Minibinder replacements against a glycosyl hydrolase family 31 C-terminal domain

A tyrosine on one of the target's strands, surrounded by leucine, isoleucine and valine side chains, marked the site on this bacterial glycosyl hydrolase family 31 C-terminal domain-containing protein. The binder was a helical minibinder of 69 residues. All structures and rankings came from computational predictions of binding, and none from laboratory measurement.

Target sequence: MICSLDFYFPGQGFESVNNQFMLGETILVAPVDKKESSRTVVLPKGKWLADDGKIYKGGKTYNMEVPLNRLPYFVLVK

Starting binder: SKSLEEMLDDKIRELEDSGETRVAAKLRAQAPNMRRVARGLEKSGFSKKEQRRIFEPLLELQVAFLRNN

The binder's second and third helices, with the loop between them, lay across the target's Tyr73 and its neighbors. Each candidate was made from, and compared with, the best design so far, called the incumbent.

Candidate 1. Q30K ranked far higher than the starting design and became the incumbent. Gln30, on the binder's second helix, had only grazed the target's Asn69, whereas lysine hydrogen-bonded to that residue's backbone. Its longer reach and charged amine probably suited a backbone carbonyl in this loop.

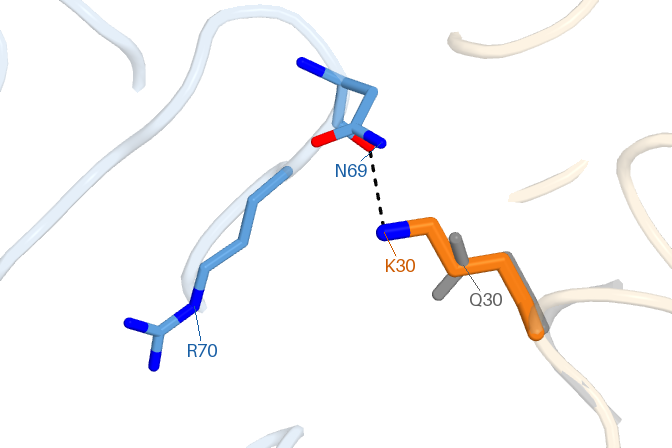
Q30K beside the target's Asn69 and Arg70, with the old side chain gray, the new one orange and target residues blue. Throughout, dashed lines are the polar contacts of just the one model drawn; only those that persist from model to model count as bonds in the text.

Candidate 2. S44R/F65Q ranked far lower, with no reliable pose. The binder's Ser44 had rested against the target's Val77, and Phe65, on the third helix, against the target's Asn69, Arg70 and Leu71. Crowding by arginine or loss of the aromatic face could have been responsible.

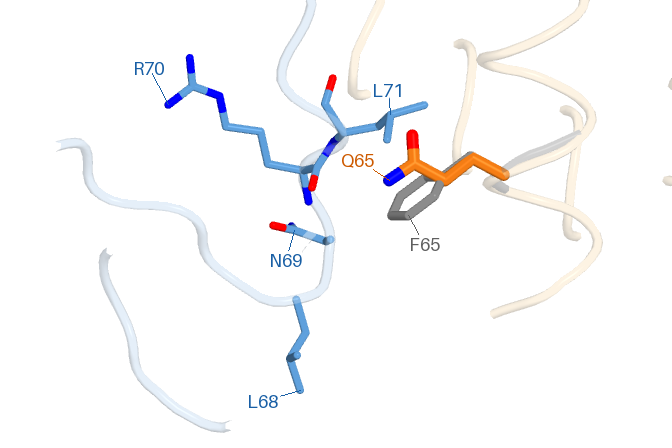
F65Q laid onto the incumbent's pose, with the target's Leu68, Asn69, Arg70 and Leu71.

Candidate 3. K2P/L66F ranked higher, and both replacements were kept. Binder position 2 had no lasting target contact before or after. Phe66 brushed the target's Asn69, which leucine had not, while the binder's Asn33 stopped packing on the target's Asp52. These small shifts did not clearly explain the gain.

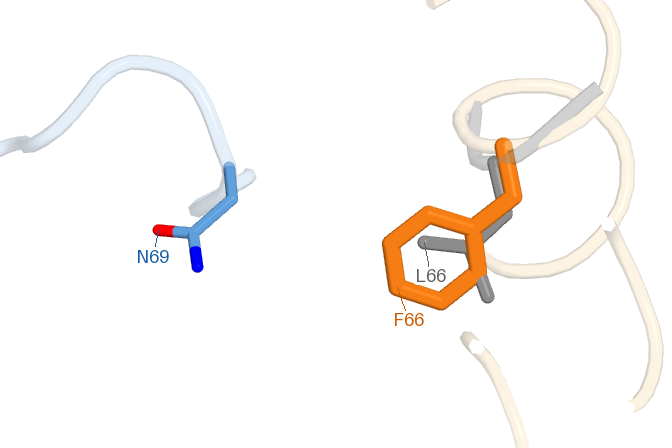
L66F near the target's Asn69.

Candidate 4. With V37F, the design ranked far lower. Val37, on the binder's second helix, had packed against the target's Asp51 and Tyr73. Phenylalanine instead met Leu49, Ala50, Tyr73 and Val75, and the binder's Leu58 lost its contact with that valine. The ring touched more of the target but apparently displaced useful packing.

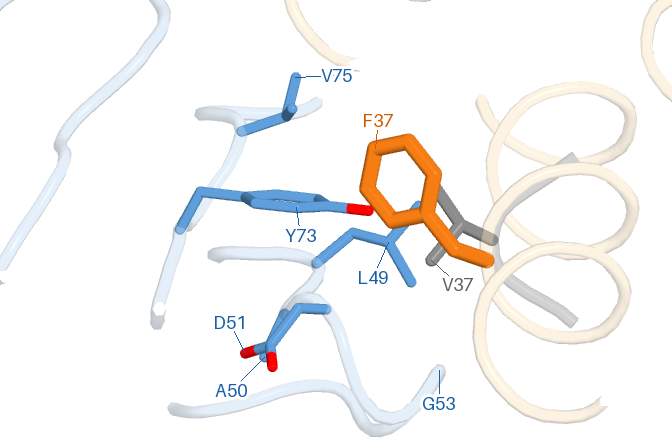
V37F among the target's Leu49, Ala50, Asp51, Gly53, Tyr73 and Val75.

Candidate 5. M34R/L41I/L58Q ranked far lower and could not be placed with confidence. The binder's Met34 had skimmed the target's Tyr73, Leu41 had lain on its Leu49, and Leu58 had covered its Ile27, Tyr73 and Val75. Polar glutamine over that hydrophobic patch was a plausible cause, though any of the three could have contributed.

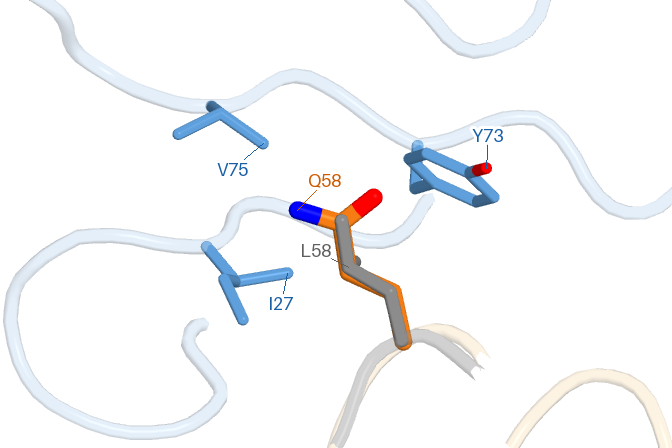
L58Q laid onto the incumbent's pose, with the target's Ile27, Tyr73 and Val75.

Candidate 6. N33M/F66Y ranked lower. Methionine packed on the target's Asp52, where asparagine had lightly touched Asp51 and Asp52, and tyrosine brushed the target's Asn69 much as phenylalanine had. The binder's Val37 lost contact with the target's Tyr73, so hydrophobic packing may have been traded for a less suitable acidic partner.

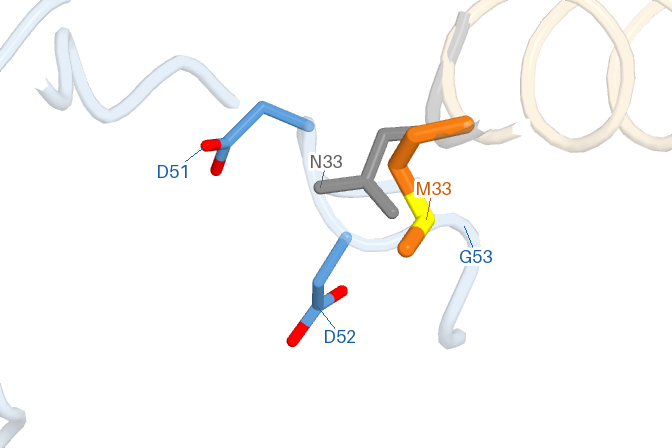
N33M beside the target's Asp51, Asp52 and Gly53.

Candidate 7. L41G/L58I ranked far below the incumbent. Glycine hardly reached the target's Leu49, on which leucine had packed, and isoleucine kept the target's Ile27 and Tyr73 but missed Val75. Both replacements thinned the hydrophobic contact, and glycine may also have loosened the second helix.

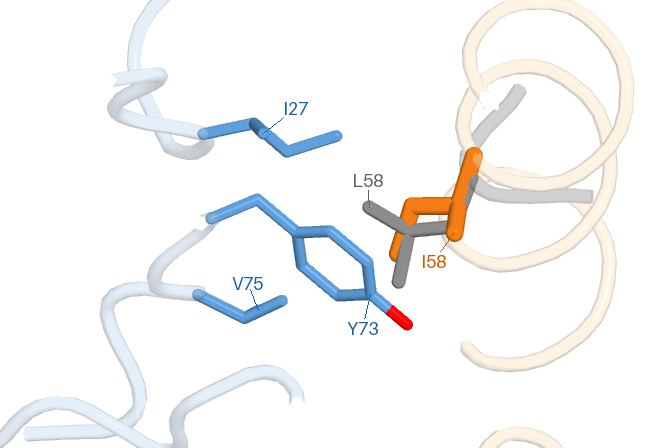
L58I against the target's Ile27, Tyr73 and Val75.

Candidate 8. F46I/F65M ranked lower. Phe46, in the binder's loop, had packed on the target's Val77 and Lys78, but isoleucine made no stable contact. Met65 kept the target's Asn69 and Leu71 and lost Arg70. The salt bridge from the binder's Glu50 to the target's Lys78 also disappeared. On the third helix, Leu58 left the target's Val75, and Leu61 moved from its Val29 to Leu23, suggesting a shifted fit.

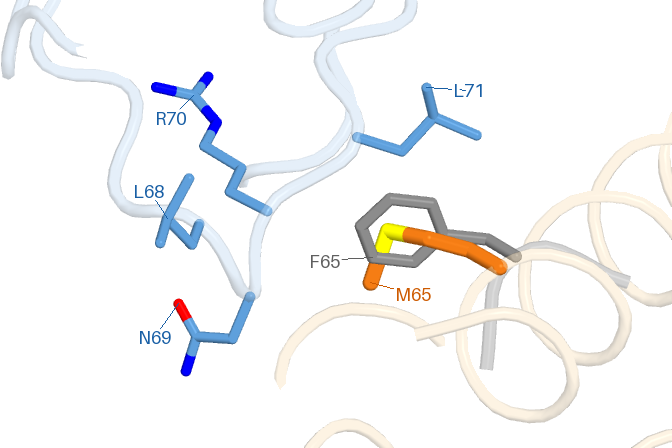
F65M against the target's Leu68, Asn69, Arg70 and Leu71.

Candidate 9. V37A/F46M ranked far lower, and its pose was uncertain. Alanine shortened the side chain that had met the target's Asp51 and Tyr73, while methionine replaced the ring on its Val77 and Lys78. Either could have left too little packing.

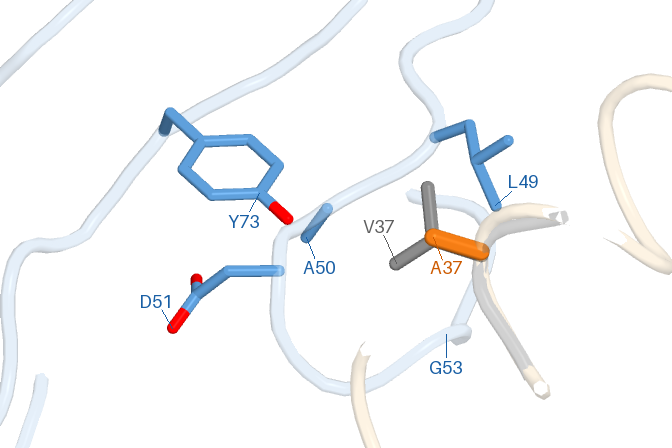
V37A laid onto the incumbent's pose, with the target's Leu49, Ala50, Asp51, Gly53 and Tyr73.

Candidate 10. N68Q left the ranking about level and was not adopted. Near the end of the binder's third helix, neither amide made lasting contact with the target.

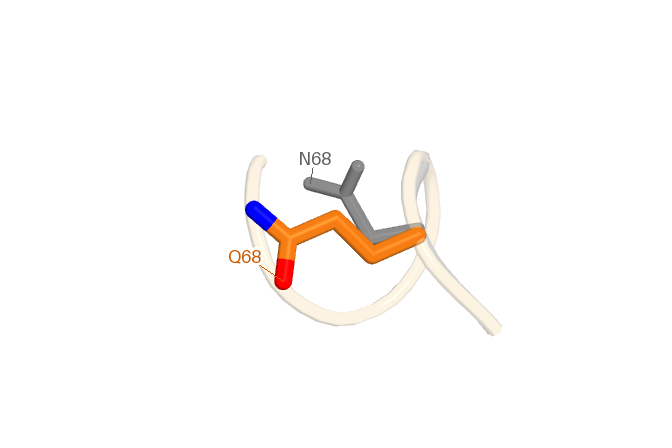
N68Q, with no target residue close enough to draw.

Candidate 11. A29G/P57A/N68Q ranked higher and took over as incumbent. Binder positions 29 and 68 stayed clear of the target. Pro57 had packed on the target's Ile27, which alanine only grazed, but the binder's Leu61 gained contact with the target's Tyr73. Removing proline may have relaxed the third helix. N68Q alone had changed little, and the other two replacements were never separated.

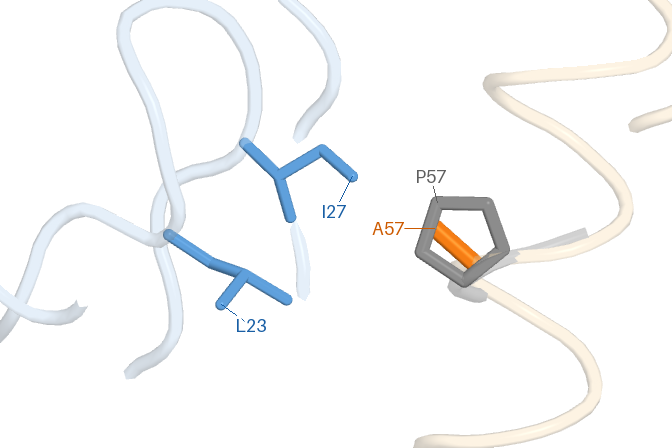
P57A near the target's Leu23 and Ile27.

Candidate 12. R36Y/L61R ranked far lower, without a dependable pose. The binder's Arg36 had lightly touched the target's Asp52 and Gly53, and Leu61 had nestled among its Val29, Leu71 and Tyr73. A charge probably suited that hydrophobic spot poorly, although losing Arg36 could also have mattered.

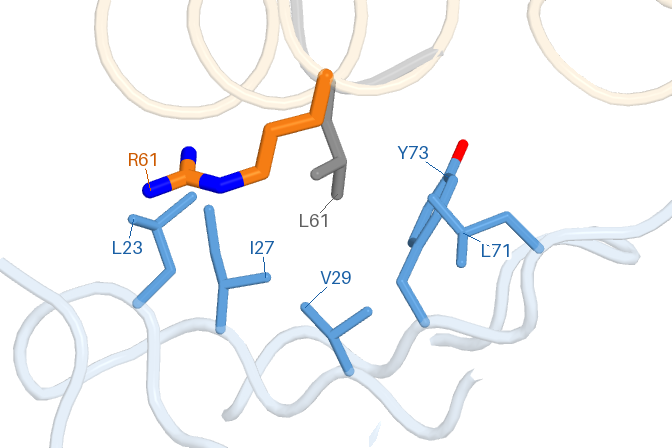
L61R laid onto the incumbent's pose, with the target's Leu23, Ile27, Val29, Leu71 and Tyr73.

Candidate 13. For V37I/L61E the ranking was far lower, and no convincing pose emerged. Isoleucine enlarged the side chain on the target's Asp51, and glutamate replaced the leucine among its Val29, Leu71 and Tyr73. Burying a charge of either sign there seemed costly, though neither was tested alone.

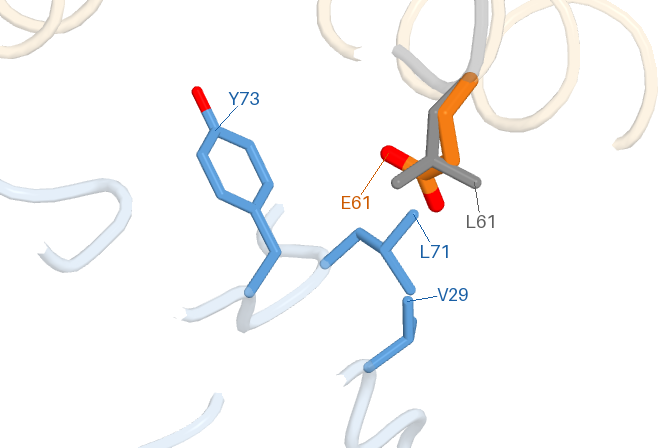
L61E laid onto the incumbent's pose, with the target's Val29, Leu71 and Tyr73.

Candidate 14. R36K ranked far lower. On the binder's second helix, lysine kept both arginine's positive charge and its faint contact with the target's Asp52 and Gly53. The contacts did not explain the drop.

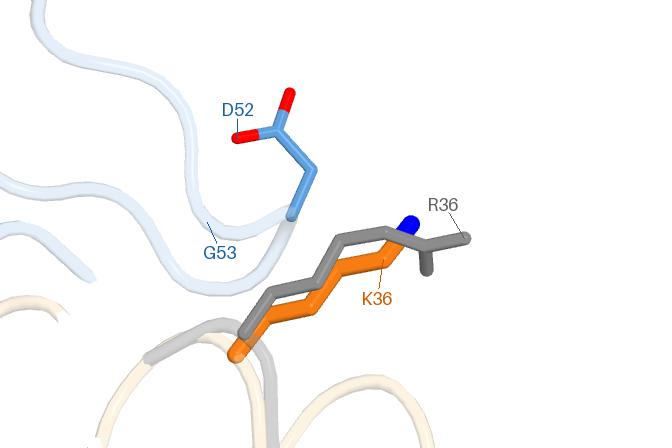
R36K beside the target's Asp52 and Gly53.

Candidate 15. K30F/F46L/L58P ranked far lower and had no trustworthy pose. It removed the amine bonded to the target's Asn69, the ring on its Val77 and Lys78, and the leucine on its Ile27, Tyr73 and Val75. Proline might also have distorted the third helix.

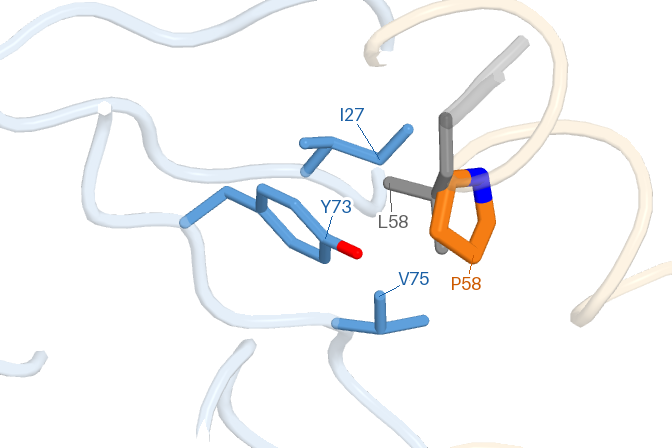
L58P with the target's Ile27, Tyr73 and Val75.

Candidate 16. G45P/L58E also ranked far lower, with its placement unresolved. Gly45, in the binder's loop, had just reached the target's Lys78. Proline may have strained that turn, while glutamate put a charge where leucine had covered the target's Ile27, Tyr73 and Val75.

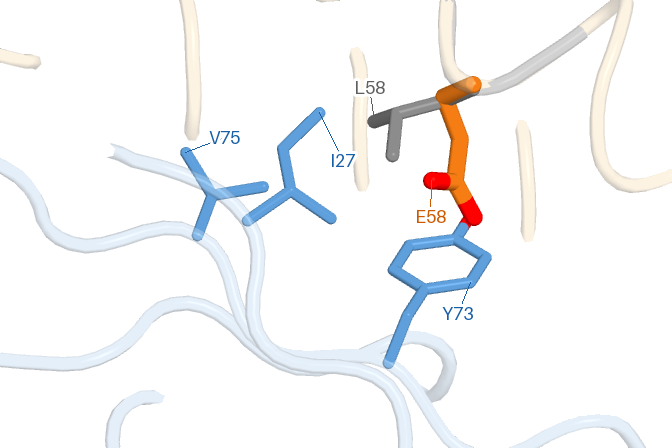
L58E laid onto the incumbent's pose, with the target's Ile27, Tyr73 and Val75.

Candidate 17. K30S/P32E ranked far lower. Short Ser30 lost lysine's hydrogen bond and packing with the target's Asn69, while binder position 32 had no consistent target contact in either form. Given the first candidate, losing lysine was the likelier cause.

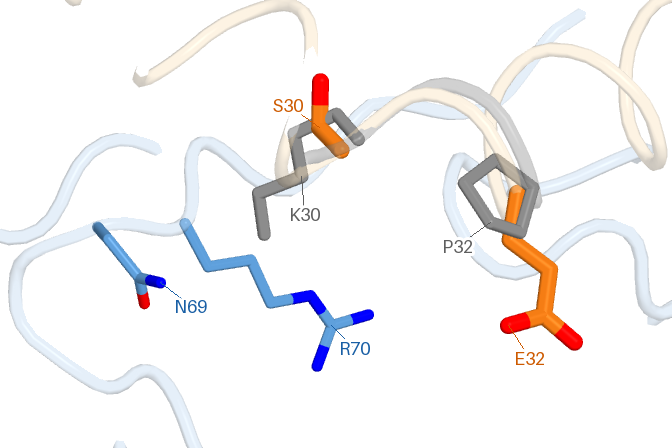
K30S/P32E with the target's Asn69 and Arg70.

Candidate 18. F46Y ranked about the same, so the incumbent stayed. Tyrosine preserved the ring's packing on the target's Val77 and Lys78 and added a hydrogen bond to the backbone of its Leu76. The cost of taking the hydroxyl out of water may have offset that bond.

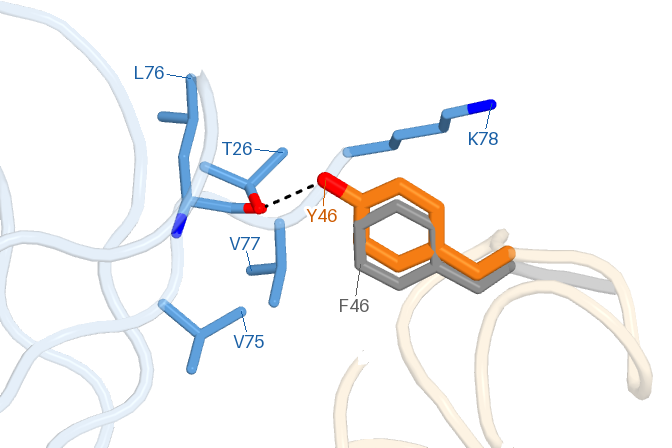
F46Y among the target's Thr26, Val75, Leu76, Val77 and Lys78.

Candidate 19. V37L/L58Y ranked far lower and yielded no clear pose. Both replacements added bulk, where valine had met the target's Asp51 and leucine its Ile27, Tyr73 and Val75. Either may have crowded the interface.

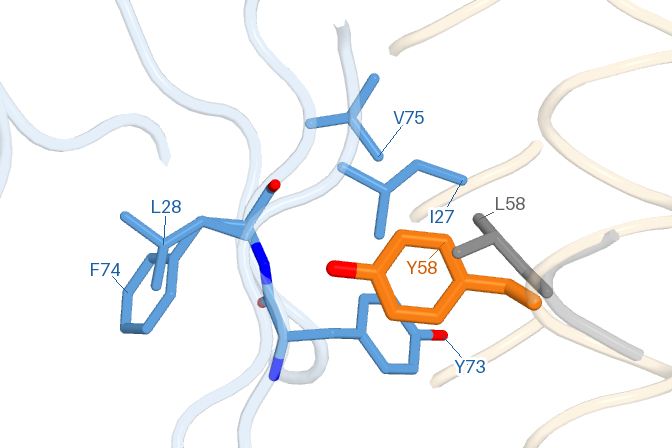
L58Y laid onto the incumbent's pose, with the target's Ile27, Leu28, Tyr73, Phe74 and Val75.

The best design overall was candidate 11, which carried K2P/A29G/Q30K/P57A/L66F/N68Q. It ranked far higher than the start, and its interface was predicted with confidence.

Final binder: SPSLEEMLDDKIRELEDSGETRVAAKLRGKAPNMRRVARGLEKSGFSKKEQRRIFEALLELQVAFFRQN

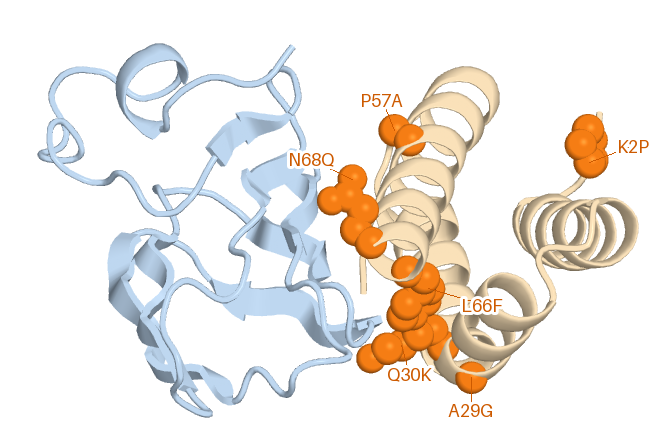
The final complex, with the target pale blue, the binder pale orange and side chains that differ from the start as orange spheres.

The predictions favored a closely fitted hydrophobic center, with the binder's Leu58 and Leu61 on the patch around the target's Tyr73, its Ile54 on the target's Val75 and its Leu41 on the target's Leu49. On one side, they favored Lys30 donating a hydrogen bond to the backbone of the target's Asn69, with aromatic Phe65 on the same loop. On the other, they favored phenylalanine or tyrosine at binder position 46 against the target's Val77 and Lys78, alongside the binder's small Ser44 and the salt bridge from its Glu50.

The clearest changes to avoid, each tested alone, were a bulky ring in place of the binder's Val37 and lysine in place of its Arg36. Candidates with polar or charged residues at binder positions 58 or 61, or without a ring at 46 or 65, also ranked lower, though always with other replacements present. Added contacts helped only some designs, and the predictions favored keeping the existing hydrophobic fit intact.